Researcher: The site is a loop between helices, where acidic and basic side chains sit beside exposed backbone and a few greasy patches. How does an antibody satisfy all that at once? The target is a helicase associated domain-containing protein from Prevotellaceae, possibly just one domain.

Target: MTQDERWVVKWREVMDFMTVNKRRPSKFVDEERGMRNWWKHQQKLFNAGELKEERVEMFNQLLELGERYKHINQWM

Starting antibody Fv: VH: EVQLQQSGAELVKPGASVKLSCTASGFTDDEHFIHWVKQRPEQGLEWIGRIILDDGDTKYDPKFQGKATITADTSSNAAYLQLSSLTSEDTAVYFCARQDEKPSYWGQGTLVTVSS VL: DIVLTQSPASLAVSLGQRATISCRASESSSSYGSKNVHWYQQKPGQPPKLLIYRVSNLASGIPTRFSGSGSRTDFTLTINPVEADDVATYYCQQSFAGIWAFGGGTKLEIK

A model of the two together, with the target as the first chain:
């Protein structure tokens, strides 16, 4: 499996997690820590302008989904 | 302390090759991007290319295709710049650098002098 | 291919006055690229020193008389007031998807 293929697999894992669970992966849950750490790594690359061009659109989709679930008690 | 340490100055003959090193220390992650930048005497900064240390992926400015080869050794947190078929136009200071979101890291520069 | 056109190539400013340096990208980057524009100061014999990161953020240890602004294709470094220690060459730089481009540089002198 190529490095690009491994990236897409992880991206899908995180996207599927948020779609099913309606929240971001947590660093405080052992099973979720890998996804959360991968996300923070990609975010750091993205903010530095170092994320590979072919990954930028997919990462933007992930960020948009993550923005949807970052707010707590916003409708109370 | 976070540092990029570069190898020492080189005096080389035209037609030879040279391999410069840049060693990263004090970084706490595997996010090692090392860029190489050329600066000829009294001239501006030219981007050569960069390597991602964890997967070996490289990108080059088209002007340096065939001239420069960037490699890495993840076990030593080092990146290398090899310059081939040296001419007087390759006489320059060569920097390694990394620009994270906030901090910027630059090596001290390595002077390469190509003398006939 | 993004080309950064930096102007002026040289600038002479009286002590205490404002210096303005312009950087223009040859094409509009996506929001991703247009936010990763940086400004560096370089003195002879030294590596470049970061002044401003991501368009407008002051780097650690840099005096507040340095500021950056801009969006899309047009970016500006401002030094106000100019001090003697500011004699140097200034470069803009853009990072896009792991590719760097540098402006041609602006030499600042005190007149």
């Amino acid at each position: 499996m190529t490095q690009d293929e491994r990236w897409v697999v992880k991206w899908r894992e995180v996207m599927d997690f948020m779609t099913v669970n309606k929240r971001r992966p947590s660093k405080f849950v052992d099973e979720e820590r890998g996804m959360r750490n991968w996300w923070k790594h990609q975010q750091k690359l993205f903010n530095a302008g170092e994320l590979k061009e072919e990954r930028v659109e997919m990462f933007n989709q992930l960020l948009e989904l993550g923005e949807r679930y970052k707010h707590i008690n916003q409708w109370m | 302390e976070v540092q990029l340490q570069q190898s020492g100055a080189e005096l080389v003959k035209p037609g030879a090759s040279v391999k410069l090193s840049c060693t990263a220390s004090g970084f706490t992650d595997d996010e090692h991007f090392i860029h190489w930048v050329k600066q000829r005497p009294e001239q501006g900064l030219e981007w050569i290319g960069r390597i991602i240390l964890d997967d070996g992926d490289t990108k080059y400015d088209p002007k340096f295709q065939g001239k420069a080869t960037i490699t890495a050794d993840t076990s030593s947190n080092a990146a290398y710049l090899q310059l081939s078929s040296l001419t007087s136009e390759d006489t320059a200071v060569y920097f390694c650098a990394r620009q994270d979101e906030k901090p910027s890291y630059w090596g001290q520069g390595t002077l390469v002098t190509v003398s006939s | 291919d993004i080309v950064l056109t930096q102007s002026p190539a040289s600038l002479a400013v009286s002590l205490g006055q404002r210096a303005t340096i312009s950087c223009r990208a040859s094409e509009s980057s996506s929001s991703y690229g247009s936010k990763n524009v940086h400004w560096y100061q370089q003195k002879p014999g030294q590596p470049p020193k970061l002044l401003i990161y991501r368009v407008s953020n002051l780097a650690s240890g840099i005096p507040t008389r340095f500021s950056g602004s801009g969006s899309r294709t047009d970016f500006t470094l401002t030094i106000n007031p100019v001090e003697a220690d500011d004699v140097a060459t200034y470069y803009c730089q853009q990072s896009f998807a792991g590719i760097w481009a540098f402006g041609g540089g602006t030499k600042l002198e005190i007149k």

Modeller: Every structure here, and every gain or loss in binding, is a computed estimate and not a measurement. Numbering runs sequentially along each chain. Binder residues are marked heavy or light, and all others are the target's.

Researcher: Take R to Q at heavy position 98, where the arginine has no steady target contact. What happens to binding?

Modeller: Predicted binding falls sharply, leaving no reliable pose. Contacts don't explain it, though the arginine may support its own loop.

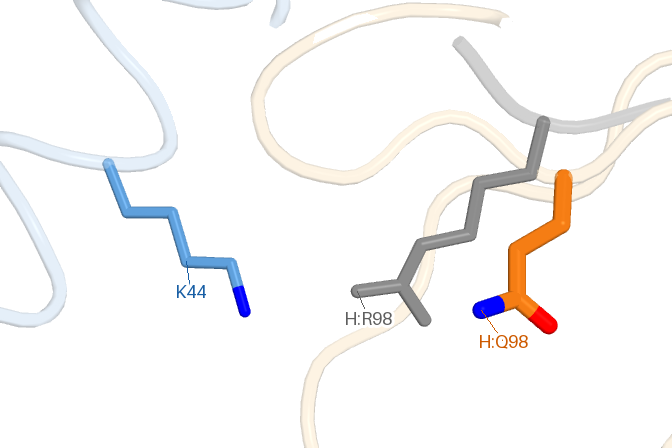
R to Q at heavy 98 near K44, with the old side chain gray, the new one orange and target residues blue. Only one of the repeated predictions is pictured each time, with dashes for its possible hydrogen bonds; a bond that most other predictions lack is treated as absent in the text.

Researcher: Light Y32 packs on F46, G49 and V56 and hydrogen-bonds to the backbone of E50 and L51. Light G98 bonds backbone to backbone with G49. Is Y to F at 32 with G to H at 98 an upgrade?

Modeller: No, a large predicted downgrade, with placement uncertain. Phenylalanine lacks the hydroxyl and histidine may crowd G49, so either could be responsible.

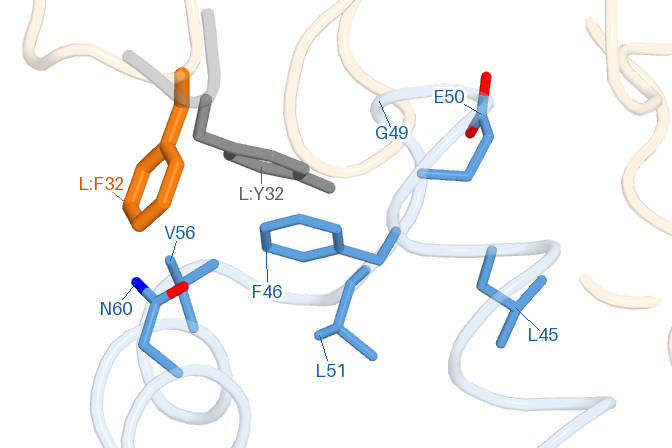
Y to F at light 32, with F46, G49, E50 and L51.

Researcher: Pair that Y to F at light 32 with G to S at light 98, F to L at light 96, which packs on E53, and F to L at heavy 33, which packs on L45 and E50. A better binder?

Modeller: A worse one, as modelled, with no trustworthy pose. The hydroxyl and glycine are missing again, but four substitutions share the blame.

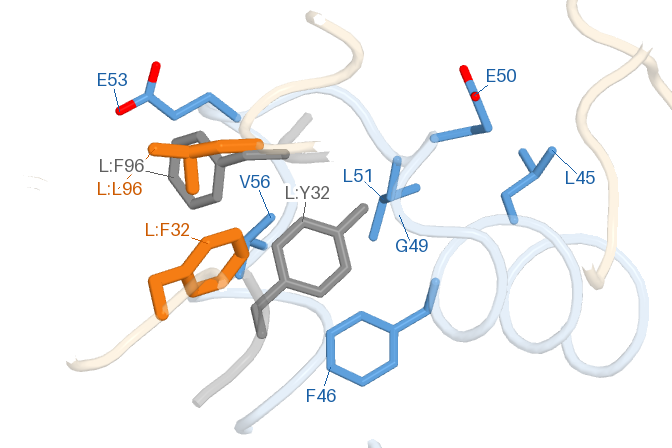
Y to F at light 32 and F to L at light 96, with F46, E53 and V56.

Researcher: Heavy D100 grazes A48, and light S95 hydrogen-bonds to the G49 backbone. What follows from D to E at 100 with S to G at 95?

Modeller: Expected binding drops steeply, and the pose is unresolved. Losing serine's bond could matter, though it isn't tested alone.

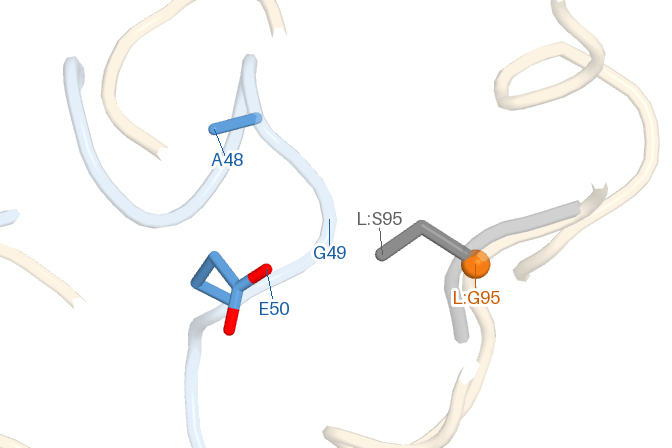
S to G at light 95 beside G49.

Researcher: Heavy E31 hydrogen-bonds to H41, while heavy D55 packs on Q3 and salt-bridges K52. Is it an upgrade to change both to T, with R to E at heavy 98 and G to R at light 98?

Modeller: No, a severe downgrade in prediction, without a dependable pose. Threonine cannot form the salt bridge, and both positions numbered 98 change drastically, so several causes are plausible.

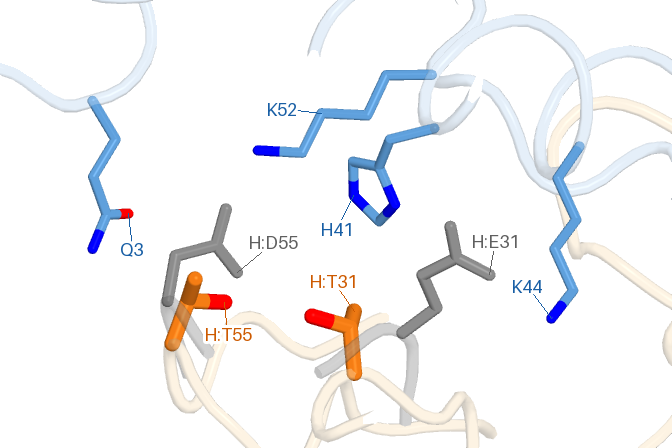
E to T at heavy 31 and D to T at heavy 55, with H41 and K52.

Researcher: Does D to E at heavy 29, which brushes K44, make a better binder alongside Y to S at light 32, the tyrosine against the target loop?

Modeller: A much worse one is predicted, with no settled placement. Serine probably supplies neither the ring's packing nor its reach to the backbone.

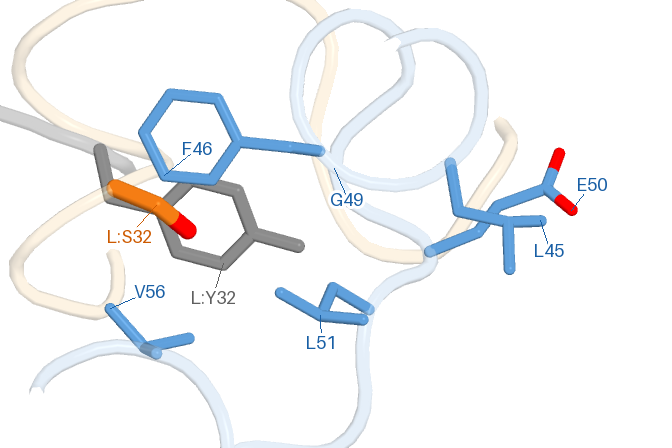
Y to S at light 32, with F46, G49 and V56.

Researcher: Light N36 packs on G49. What does N to Y at position 36 do?

Modeller: Computed binding decreases, and the pose becomes doubtful. I infer there is too little room for a ring.

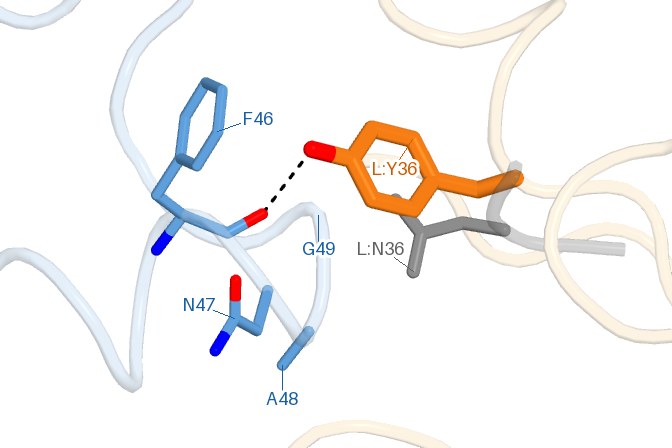
N to Y at light 36 near G49.

Researcher: Is D to E at heavy 55, the K52 partner, an upgrade together with S to R at light 95, the G49 partner?

Modeller: No, a major predicted downgrade, with no convincing pose. The acid keeps its charge, so its extra length or the arginine's bulk may be at fault.

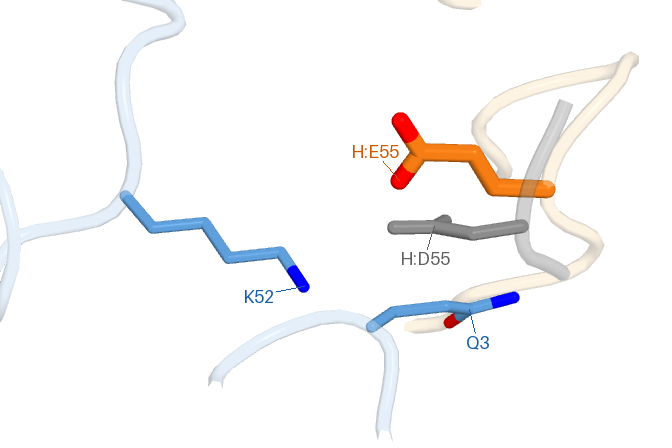
D to E at heavy 55, with Q3 and K52.

Researcher: Heavy D57 packs on and salt-bridges K52, and heavy E101 packs on and hydrogen-bonds to N47. Do D to N at 57 and E to D at 101 improve the binder, with D to E at heavy 100 and G to A at light 98?

Modeller: It comes out worse in the model, and its position is unclear. Even conservative substitutions remove charge, shorten reach or crowd a backbone, and these effects can't be separated.

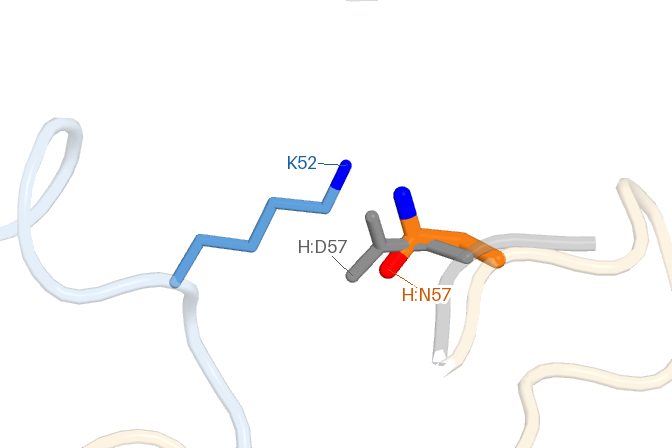
D to N at heavy 57 beside K52.

Researcher: What happens with E to I at heavy 31 and D to Y at heavy 57, the acids meeting H41 and K52?

Modeller: Predicted binding declines greatly, with no credible pose. Uncharged, greasier side chains probably suit these polar partners poorly.

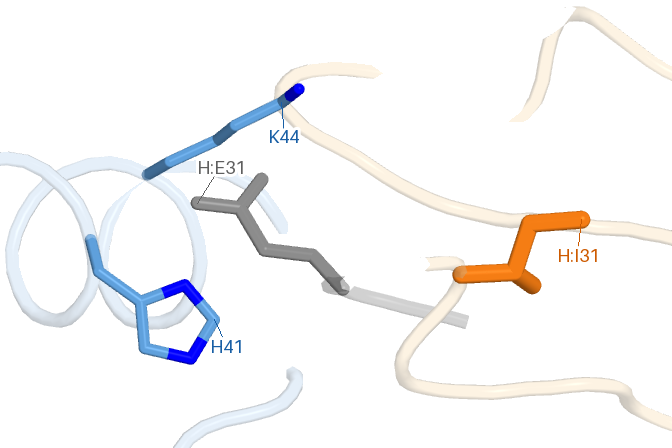
E to I at heavy 31, with H41 and K44.

Researcher: Is F to S at heavy 33, the ring against L45 and E50, an upgrade?

Modeller: Yes, a predicted upgrade, and it becomes the incumbent. Serine only just reaches E50, so added contact isn't the explanation. Removing a greasy ring from beside that carboxylate may be.

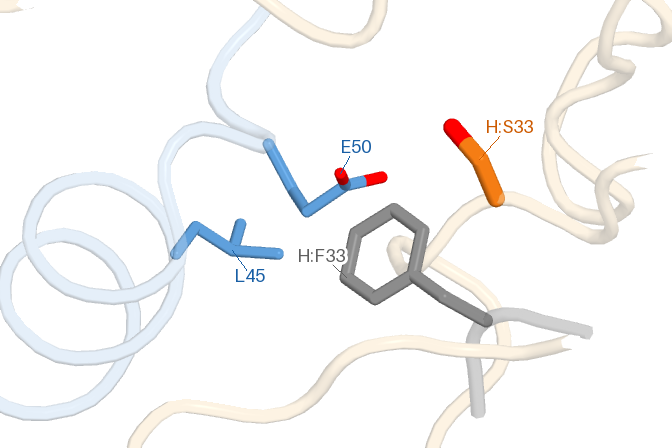
F to S at heavy 33, with L45 and E50.

Researcher: In this incumbent, heavy D54 skims Q3, heavy D55 bridges K52 but lies near the like-charged D4, and heavy D57 packs on K52. Light A97 packs on E53 and bonds to G49 through its backbone. Do D to N at 54, D to E at 55 and 57, and A to K at 97 make it better?

Modeller: Far worse, by prediction, with no firm pose. Lysine might pair with E53, but might equally disturb the backbone bond, and the heavy substitutions cloud the picture.

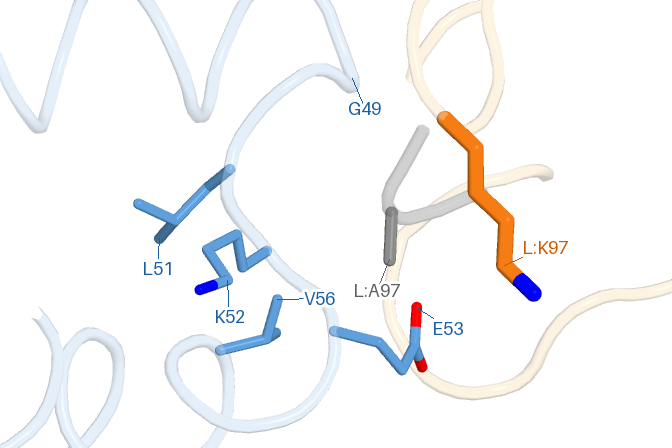
A to K at light 97, with G49 and E53.

Researcher: Heavy H32 packs on L45, and heavy D100 still grazes A48. What about H to Y at 32 with D to E at 100?

Modeller: Modelled binding increases, so both join the incumbent. Heavy Y32 covers L45 and E50, while heavy E100 remains marginal at A48. Heavy D29 gains a hydrogen bond to H41, and heavy H35 stops packing on E50. The larger ring is the likelier contributor, but it isn't isolated.

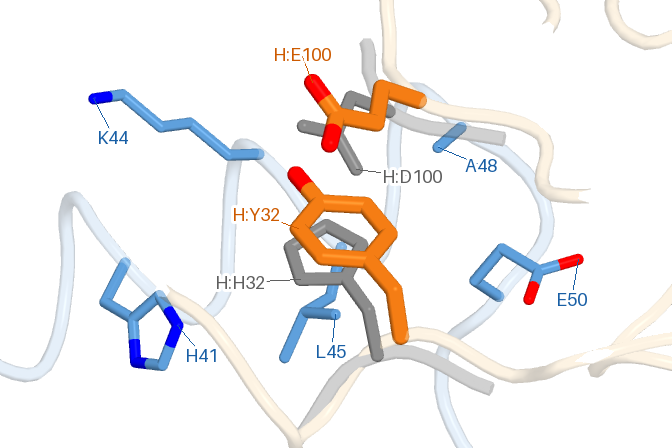
H to Y at heavy 32 and D to E at heavy 100, with L45, A48 and E50.

Researcher: Heavy D55 still sits by Q3, D4 and K52. Is D to Y at position 55 an upgrade?

Modeller: No, a steep computed downgrade, and the pose is unreliable. The salt bridge probably outweighs any repulsion from D4. Since variants with glutamate also fare badly, size may matter too.

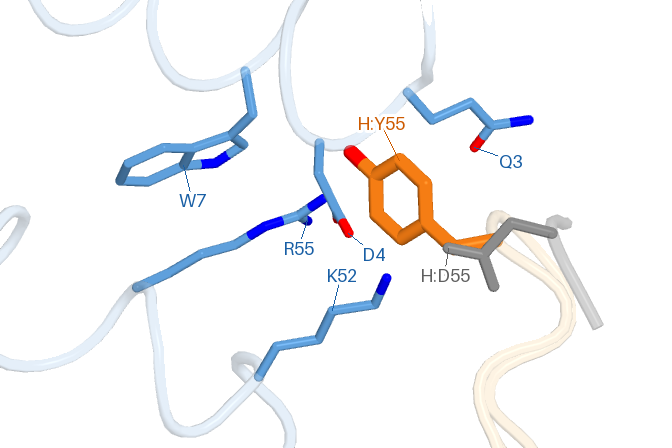
D to Y at heavy 55, with D4 and K52.

Researcher: Heavy H35 hydrogen-bonds to E50, heavy R50 brushes K52, and light R54 packs on N47. Is the binder better with H to R at 35, R to V at 50 and R to F at 54, plus D to V at heavy 55?

Modeller: It is predicted to be much worse, with no clear placement. Losing the acid at heavy 55 could suffice, though the others may add to it.

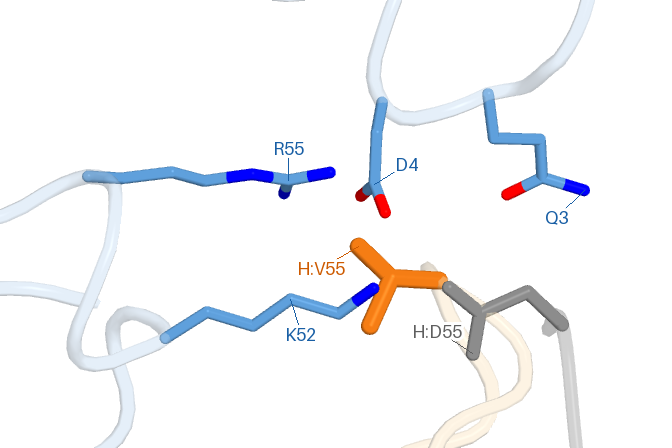
D to V at heavy 55, with D4 and K52.

Researcher: Heavy S33 now hydrogen-bonds to E50 through backbone and side chain, and heavy I52 packs on K52. What if both become H, with Y to G at heavy 32 and H to R at heavy 35?

Modeller: Expected binding plunges, and no pose is secure. Stripping the cover from L45 while adding bulk around E50 is a plausible cause.

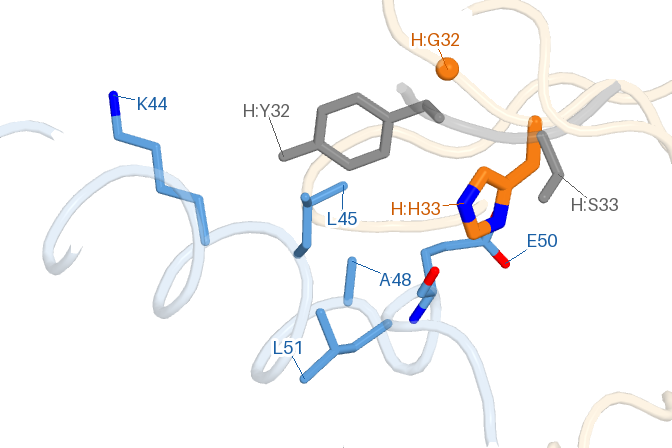
Y to G at heavy 32 and S to H at heavy 33, with L45 and E50.

Researcher: Heavy D54 skims Q3, heavy D57 packs on K52, heavy Q99 grazes A48 and E50, and light I99 brushes E53. Are D to S at 54, D to E at 57, Q to K at heavy 99 and I to V at light 99 an upgrade?

Modeller: Yes, a predicted upgrade, and all four carry forward. Heavy E57 salt-bridges K52, despite nearing the like-charged E54, and heavy K59 gains a bridge to E53. Heavy S54 and heavy K99 stay peripheral, and light V99 has no steady contact. Heavy E31 and light S95 lose their hydrogen bonds. The new bridges may outweigh that, but no single substitution earns the credit.

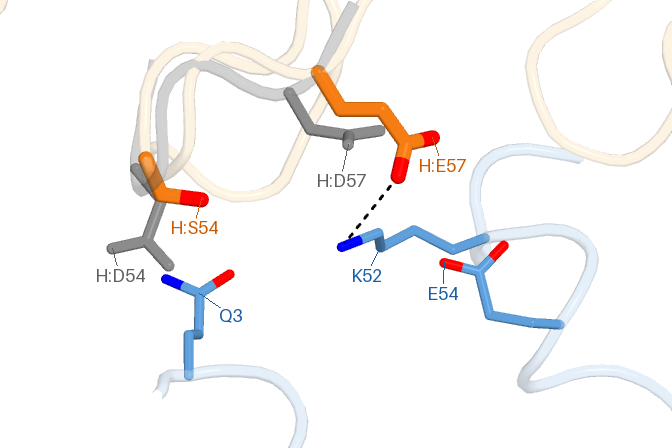
D to E at heavy 57 and D to S at heavy 54, with Q3, K52 and E54.

Researcher: Which design is best overall?

Modeller: That one, with far better predicted binding than the start and a confidently modelled interface. It also retains heavy Y32, S33 and E100.

Its sequence: VH: EVQLQQSGAELVKPGASVKLSCTASGFTDDEYSIHWVKQRPEQGLEWIGRIILSDGETKYDPKFQGKATITADTSSNAAYLQLSSLTSEDTAVYFCARKEEKPSYWGQGTLVTVSS VL: DIVLTQSPASLAVSLGQRATISCRASESSSSYGSKNVHWYQQKPGQPPKLLIYRVSNLASGIPTRFSGSGSRTDFTLTINPVEADDVATYYCQQSFAGVWAFGGGTKLEIK

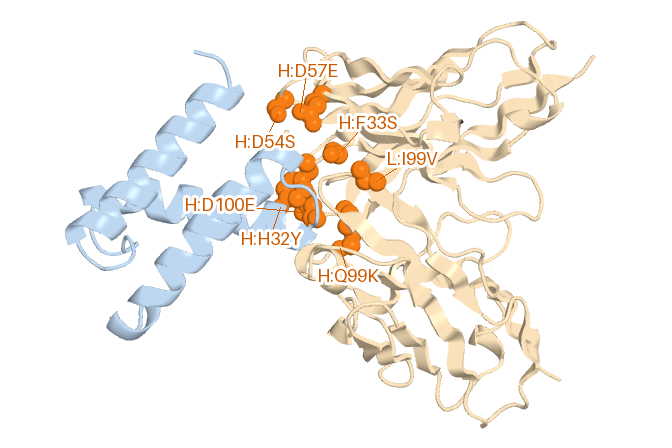
The whole final complex, target pale blue and binder pale orange, with side chains changed from the start as orange spheres.

Researcher: So what does this target want?

Modeller: The predictions favor polar partners for E50, from a small serine at heavy 33 and histidine at heavy 35, beside an aromatic heavy 32 covering L45. They favor acids for K52, short at heavy 55 and possibly longer at heavy 57, and lysine at heavy 59 for E53. Heavy D29 and E31 meet H41, while heavy E101 and light R54 hold N47. Light Y32 packs on F46 and G49, and small light A97 and G98 let the backbones pair at G49.

They disfavor bulk near G49, a ring at heavy 55, and losing heavy R98 despite its lack of steady contact. Preferences drawn from combined substitutions remain the least certain.